Scientist: The target is the sulfur reduction protein DsrE from Lactobacillales: MHKVVFHIDEPEKWPHTLSNITNLLDYGKVNQETYEIVVLVNGDAITGYLDETLRNSIEQFNEEGIGFHACNNSMNSHHVKATDLPENVEIVSAGVADLVSLQEQGFAYVKA

The starting antibody Fv, numbered sequentially along each chain, is: VH: QVQLQESGPGLVKPSQTLSLTCSFSGFSVYLARIRAGWIRQPSGKGLEWLAYIYLKTRGYYNPSLKSRLTISKDTSKNQVSLKITSVTAADTAVYFCARVRRNILDYWGQGTLVTVSS VL: DIQMTQSTSSLSASVGDRVTITCRASQRIDELLAWYQQKPGKAVKLLIYYADVLESGVPSRFSGSGSGTDYTLTISSLQQEDFATYFCQQALNFPITFGQGTKLEIK

In silico complex, binder last:
């Protein structure tokens, strides 16, 4: 079991990051490797949770067991309310602290 | 619909390990996507959050108990388990499991009483 | 840790009364607050989440309000089945923390 956290802090990085997740899962299928994947979103990228196309992709990845995290500080800065998030997104108080905690638990850090 | 049922030993002697199991039933989703937590309540007292498991290996623990707690998930059995080591009388409580959704506990089990006594 | 305080531990009321239960957080929690109902021998029930959103299947006589650090649960017309202990919970940060509970008793 490999553990990976993908970090998105720029809105334009969402498509490339989601494509990288798909490619990693496909690589794992071919090579008989499994991944525990978290996506941590902060900064301006937090507004991606409001985008209907991205929300559909997030729901599909959630069904595959991928965890999406939203930084509450970034939500406040961009006026994103908890009720605006996709249902299965986890709120974390500070995105940077979440990234530190994940890496201390053995998650490899990947940023597109 | 999701149903949760706690299972535990009822009585545990001091210094032993308390093991609890939460079984999920009546659901159409795989346990790998279900987030679950454990809460306890000593008699006549408030609720104390113990642990929450998210994904297979990411657990959040109450810092006051962290060294004694282990939460795990067994997707093949649709179960979430909690272990508490080195128990004392202070660990006597009703233990609940609950499903976690956006840090909210939206479905709870009925609870199971665990008594720590010689 | 975020401390949640329910200053009233016990409250007496009659069927038909309007009841308000309060909860205060030790810091701003950005409306990330839930209310639960607990009755002896029964599973704890979620009533309200995100301060004011009614959980599906919960009677409309229950409502929540508040912002910043101060939150309330209101029962507009108390029913016999509403006598229970009520807990608030902050959903902002780990560890998850609860208020001490407010026991609602028949007068």
């Amino acid at each position: 079991m490999h553990k990976v956290v993908f970090h998105i802090d720029e809105p334009e990085k969402w498509p490339h990051t989601l494509s990288n997740i798909t490619n990693l899962l496909d690589y794992g299928k071919v090579n008989q490797e499994t991944y525990e994947i978290v996506v941590l979103v902060n900064g301006d990228a937090i507004t991606g949770y409001l985008d209907e196309t991205l929300r559909n992709s997030i729901e599909q990845f959630n069904e595959e067991g991928i965890g999406f995290h939203a930084c509450n500080n970034s939500m406040n800065s961009h006026h994103v309310k908890a009720t605006d998030l996709p249902e299965n997104v986890e709120i974390v108080s500070a995105g940077v602290a979440d990234l530190v905690s994940l890496q201390e638990q053995g998650f490899a850090y990947v940023k597109a | 619909q999701v149903q949760l049922q706690e299972s535990g030993p009822g009585l545990v002697k001091p210094s032993q390990t308390l093991s609890l199991t939460c079984s999920f039933s009546g659901f159409s989703v795989y346990l790998a996507r279900i987030r679950a937590g454990w809460i306890r309540q000593p008699s006549g007292k408030g609720l104390e959050w113990l642990a929450y498991i998210y994904l297979k290996t990411r657990g959040y623990y109450n810092p006051s108990l962290k060294s004694r707690l282990t939460i795990s998930k067994d997707t093949s059995k649709n179960q979430v388990s909690l272990k508490i080591t080195s128990v004392t009388a202070a660990d006597t409580a009703v233990y609940f499991c609950a499903r976690v959704r956006r840090n909210i506990l939206d479905y709870w089990g009925q609870g199971t009483l665990v008594t720590v006594s010689s | 840790d975020i401390q949640m305080t329910q200053s009233t531990s016990s409250l007496s009321a009659s069927v038909g009364d309007r009841v308000t239960i309060t909860c205060r957080a030790s810091q701003r929690i950005d409306e990330l607050l839930a209310w639960y109902q607990q009755k002896p021998g029964k599973a704890v029930k979620l009533l309200i989440y995100y301060a004011d959103v009614l959980e599906s299947g919960v009677p409309s006589r229950f409502s929540g309000s508040g912002s910043g650090t101060d939150y309330t649960l209101t029962i507009s017309s108390l029913q016999q089945e509403d006598f229970a202990t009520y807990f608030c919970q902050q959903a902002l940060n780990f560890p998850i923390t609860f208020g001490q509970g407010t026991k609602l008793e028949i007068k």

Colleague: The structures and shifts in binding discussed here are all predictions, not measurements.

Scientist: The first mutant is heavy R58Y + light N93D. Heavy R58 forms a salt bridge with target D98 and rests on L102, while light N93 touches and hydrogen-bonds to target S93. Is the pair likely to strengthen binding?

Colleague: Yes, the predicted gain is large, and this becomes the parent. Heavy Y58 lies against target L102, Q105 and F107, with hydrogen bonds to S101 and, through its backbone, E36. Light D93 keeps the same contacts. The ring probably suits this partly hydrophobic patch, though neither change is tested alone.

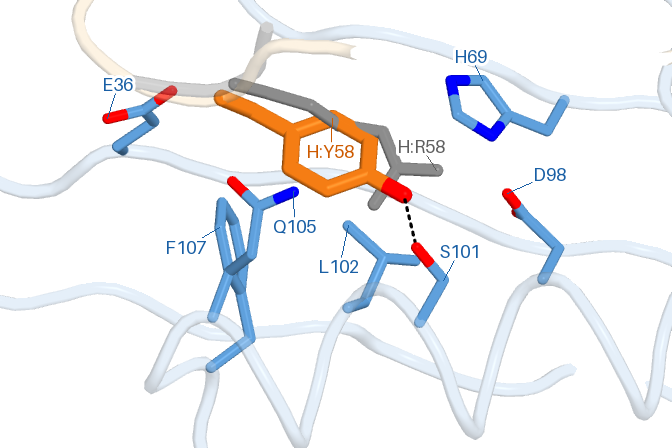
Heavy R58Y, old side chain gray and new orange, with target residues including D98, S101, L102 and F107 in blue. Dashes in these pictures mark polar contacts in a single prediction; only those that persist from model to model count as bonds in the text.

Scientist: Heavy Y58 covers that patch, and heavy Y60 hydrogen-bonds to target D98. If heavy Y58K + Y60G were the only difference from the parent, would binding stay the same?

Colleague: No, it is predicted to decrease. Heavy K58 keeps only the backbone bond to target E36, and heavy G60 makes no lasting contact. Losing the ring's packing at 58 is a plausible cause, but glycine may also loosen the loop.

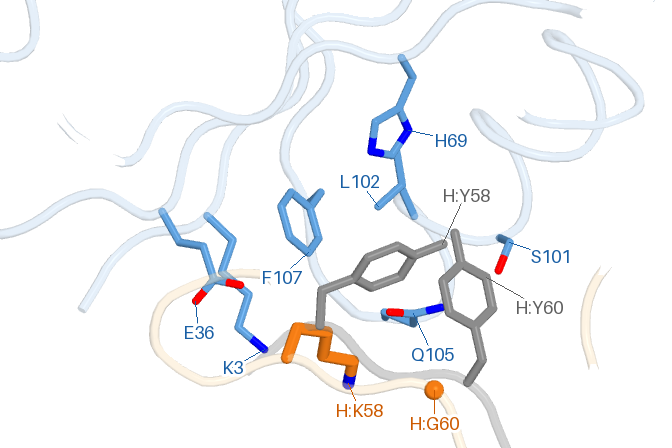
Heavy Y58K + Y60G with target E36, S101, L102, Q105 and F107.

Scientist: Heavy K56 and G59 bond through their backbones to target E36 and Q105, respectively. Would you expect heavy K56L + G59T to loosen the hold?

Colleague: No, the modelled hold tightens, and both changes join the parent. The backbone bonds survive, heavy L56 leans on target M1, and heavy T59 adds a bond to target Q105. Either side chain could be helping.

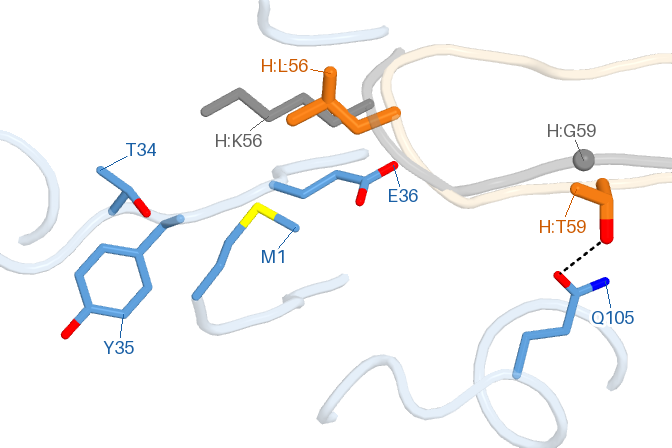
Heavy K56L + G59T with target M1, E36 and Q105.

Scientist: Heavy Y52 has no stable target contact in this parent. Is heavy Y52N likely to strengthen binding?

Colleague: No, the prediction is neutral, so the parent stays. Asparagine finds no partner either. A bond to target S101 passes from heavy Y58 to Y60, and heavy T59 loses one to target Q105, apparently with little net effect.

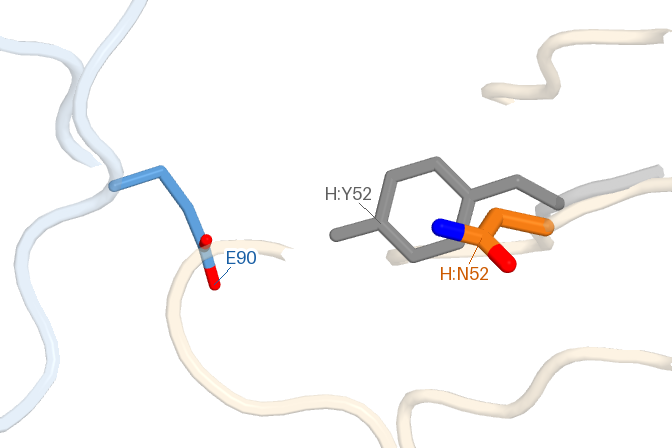
Heavy Y52N with target E90.

Scientist: Next is heavy V29T + R102F. Heavy V29 has no persistent contact. Heavy R102 hydrogen-bonds to the target backbone at A82, P86, E87 and V89, lies against L85, E90 and I91, and bonds to E90 through its own backbone. Would binding remain the same?

Colleague: No, computed binding falls. Heavy T29 stays unengaged, and heavy F102 only rests on target N88 and V89. The likely cost is at 102, since phenylalanine offers backbone carbonyls neither positive charge nor hydrogen-bond donors.

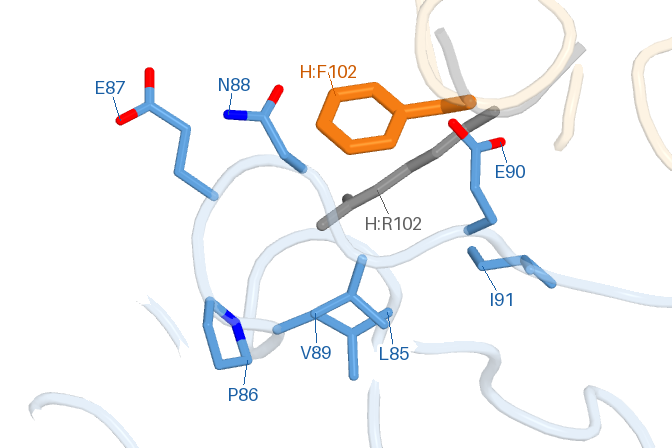
Heavy R102F with the target stretch from L85 to I91.

Scientist: Would you expect heavy R102Y alone, replacing that same backbone-binding arginine, to loosen the hold?

Colleague: Yes, it is predicted to loosen. Heavy Y102 bonds to target E87 and touches N88, and heavy R101 gains a salt bridge to target E87. A neutral ring with one hydroxyl seems a poor substitute for arginine among so many oxygens.

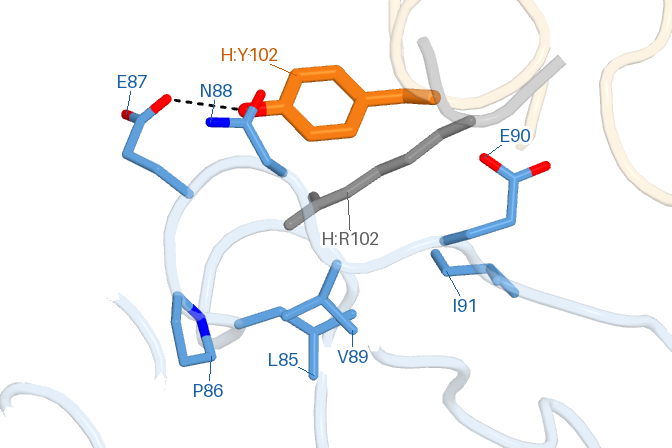
Heavy R102Y with target E87, N88 and their neighbours.

Scientist: Light Y50 sits against target A82 and T83. Is light Y50D likely to improve binding?

Colleague: No, it is expected to be neutral. Aspartate only grazes those residues, which suggests that the ring's packing there contributes little.

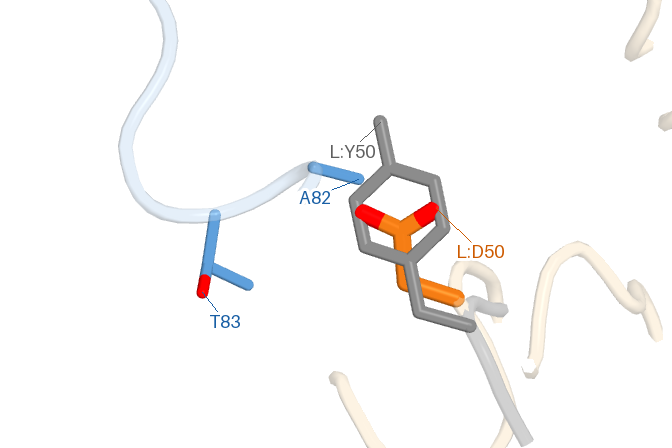
Light Y50D with target A82 and T83.

Scientist: Heavy R102 grips the target backbone, while heavy N103 just brushes target E90 and I91. With heavy R102V + N103Y as the only difference, would binding hold steady?

Colleague: No, predicted binding drops sharply. Heavy V102 touches only target N88, and heavy Y103 rests on target E90. Heavy L55, T57 and Y58 each lose some packing, despite new hydrogen bonds elsewhere. Valine cannot reproduce arginine's bonding, though the bulky tyrosine may share the blame.

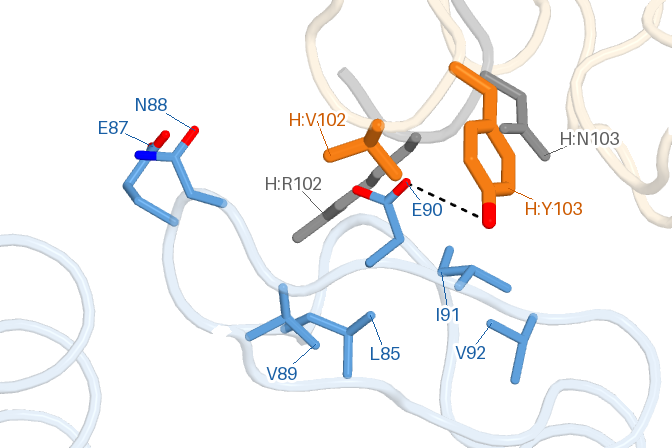
Heavy R102V + N103Y with target E87, N88, E90 and I91.

Scientist: Heavy Y60 still bonds to target D98. Would you expect heavy Y60T to weaken the hold?

Colleague: No, the modelled hold is about the same, although threonine makes no lasting contact. That bond looks dispensable, which points toward position 58, or glycine's flexibility, in the loss with heavy Y58K + Y60G.

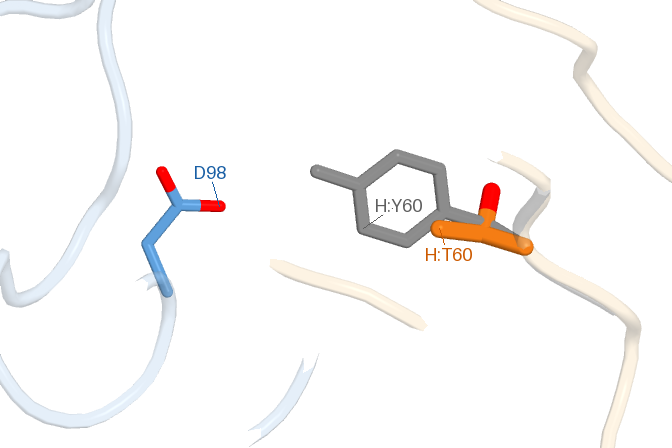
Heavy Y60T with target D98.

Scientist: Heavy L31 has no regular target partner, and light D93 both touches and bonds to target S93. Is heavy L31S + light D93E likely to strengthen binding?

Colleague: No, it is predicted to weaken it. Light E93 keeps the bond but loses the packing, and heavy R33, L55 and Y58 lose contacts too, while a few others form. Glutamate may be too long, or the leucine may support its loop. The contacts don't settle which.

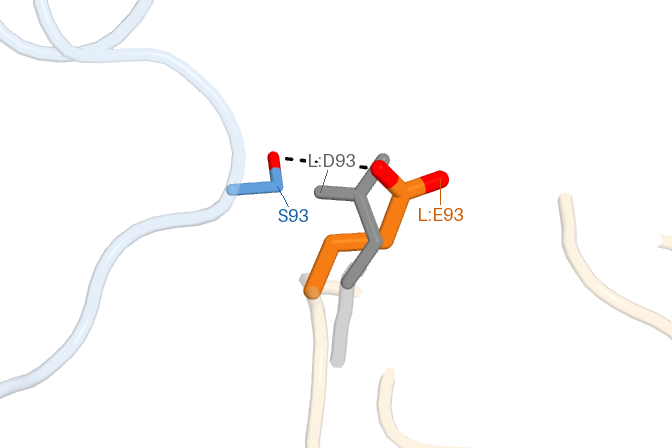
Light D93E with target S93.

Scientist: Heavy R33 lies against target E63 and G65, and heavy R102 has its bonds to the target backbone. Would binding be unchanged with heavy R33S + R102L?

Colleague: No, the computed decrease is large. Heavy S33 merely skims target N62, and heavy L102 touches only target N88. This fits the earlier losses with uncharged residues at 102, although the pair doesn't isolate that change.

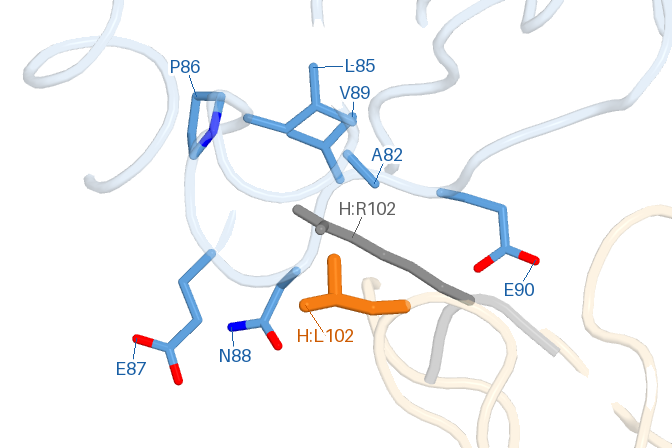
Heavy R102L with target A82 and L85 through E90.

Scientist: Heavy T59 bonds to target Q105 through both backbone and side chain. Would you expect heavy T59S + R102K, again replacing the backbone-binding arginine, to loosen the hold?

Colleague: No, the predicted hold is essentially unchanged, and the parent stays. Heavy S59 keeps only the backbone bond, and heavy K102 hardly reaches target E87 and E90. Positive charge near these acidic residues may therefore matter more than the exact bonds. Heavy R101 also gains a salt bridge to target E87, but that did not rescue heavy R102Y.

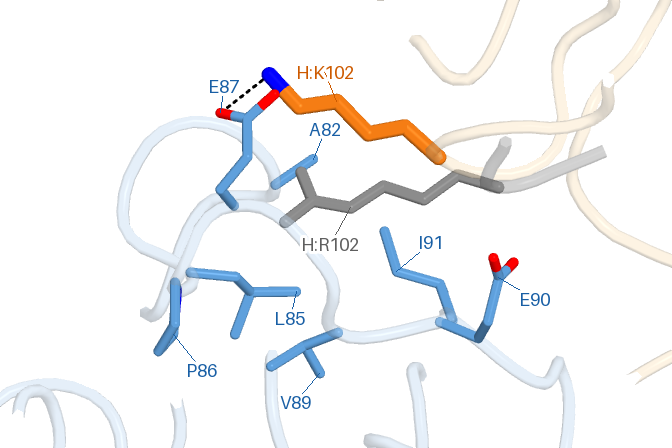
Heavy R102K with target residues including E87 and E90.

Scientist: Heavy R35 lies against target E90 and forms a salt bridge with it. Is heavy R35N likely to strengthen binding?

Colleague: Yes, predicted binding improves, and this becomes the parent. Heavy N35 hydrogen-bonds to target E90, heavy R101 pairs with target E87, and heavy Y60 switches from target D98 to S101. Perhaps the smaller, neutral side chain eases crowding or repulsion among the binder's arginines while still engaging the glutamate.

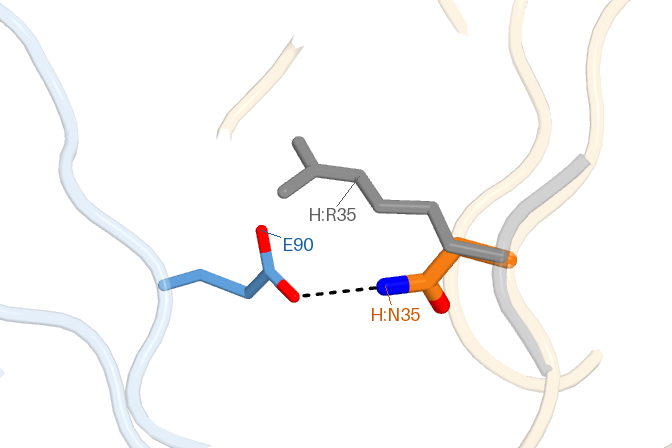
Heavy R35N with target E90.

Scientist: Light D30 hydrogen-bonds to target N72 and N76. If light D30H were the only difference, would binding remain the same?

Colleague: Yes, roughly so in the prediction. Histidine loses the bond to target N72 but both bonds to and leans on N76, probably an even trade.

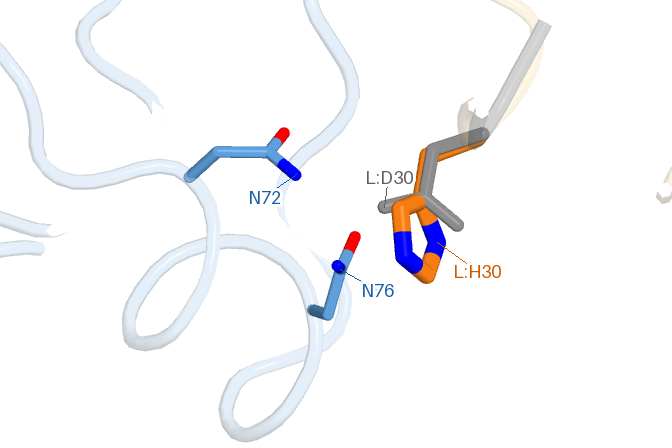
Light D30H with target N72 and N76.

Scientist: Heavy R33 now rests only on target E63. Would you expect heavy R33S alone to loosen the hold?

Colleague: No, the modelled hold stays about level, with serine just grazing target N62 and G65. This suggests heavy R102L drove the loss when the two were paired, though the parent differed then.

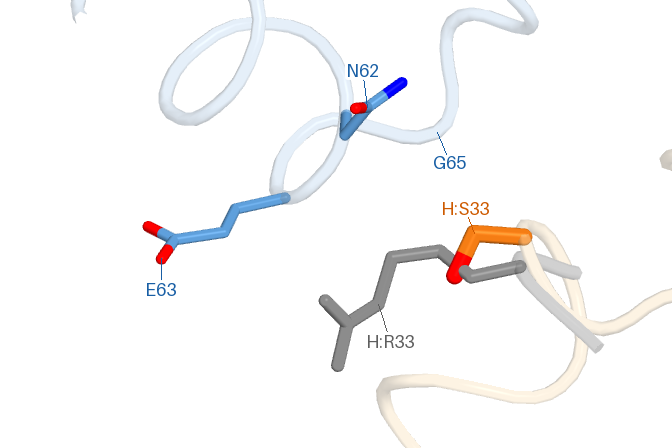
Heavy R33S with target N62, E63 and G65.

Scientist: Which design comes out best overall?

Colleague: The one carrying heavy R35N + K56L + R58Y + G59T and light N93D. It is predicted to bind far better than the start, and its interface is modelled with confidence: VH: QVQLQESGPGLVKPSQTLSLTCSFSGFSVYLARINAGWIRQPSGKGLEWLAYIYLLTYTYYNPSLKSRLTISKDTSKNQVSLKITSVTAADTAVYFCARVRRNILDYWGQGTLVTVSS VL: DIQMTQSTSSLSASVGDRVTITCRASQRIDELLAWYQQKPGKAVKLLIYYADVLESGVPSRFSGSGSGTDYTLTISSLQQEDFATYFCQQALDFPITFGQGTKLEIK

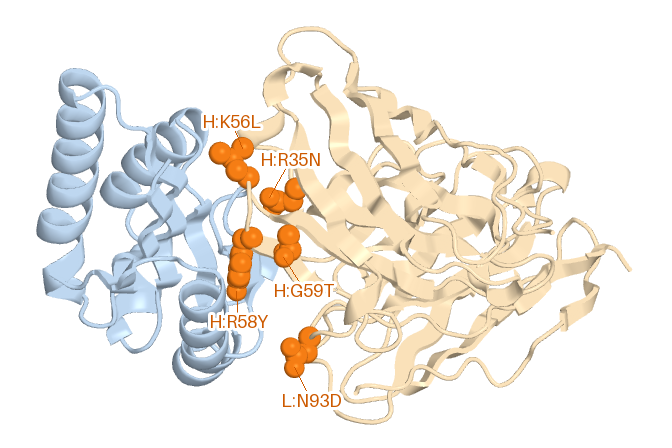
The whole final complex, target pale blue and binder pale orange, with side chains that differ from the start as orange spheres.

Scientist: So what does this target want from a binder?

Colleague: The predictions favor two main anchors. One is the second heavy-chain binding loop, with tyrosine at heavy 58 against target S101, L102, Q105 and F107. Around it, hydrophobic heavy L56 meets target M1, heavy T57 bonds to target K3 and E36, and heavy T59 bonds to target Q105. The gains in this loop come from paired changes, so individual credit is uncertain.

The other anchor is a positive side chain at heavy 102, near target E87 and E90. Arginine makes the fullest contacts, and lysine appears tolerated. Nearby, heavy 35 does better with a small polar asparagine than with arginine. Heavy 33, 52 and 60 and light 30 and 50 tolerate the single changes tried.

The predictions argue most strongly against aromatic or aliphatic residues at heavy 102. They also disfavor replacing heavy Y58 and Y60 with lysine and glycine, and pairing heavy L31S with a longer acid at light 93, where aspartate sits closely against target S93.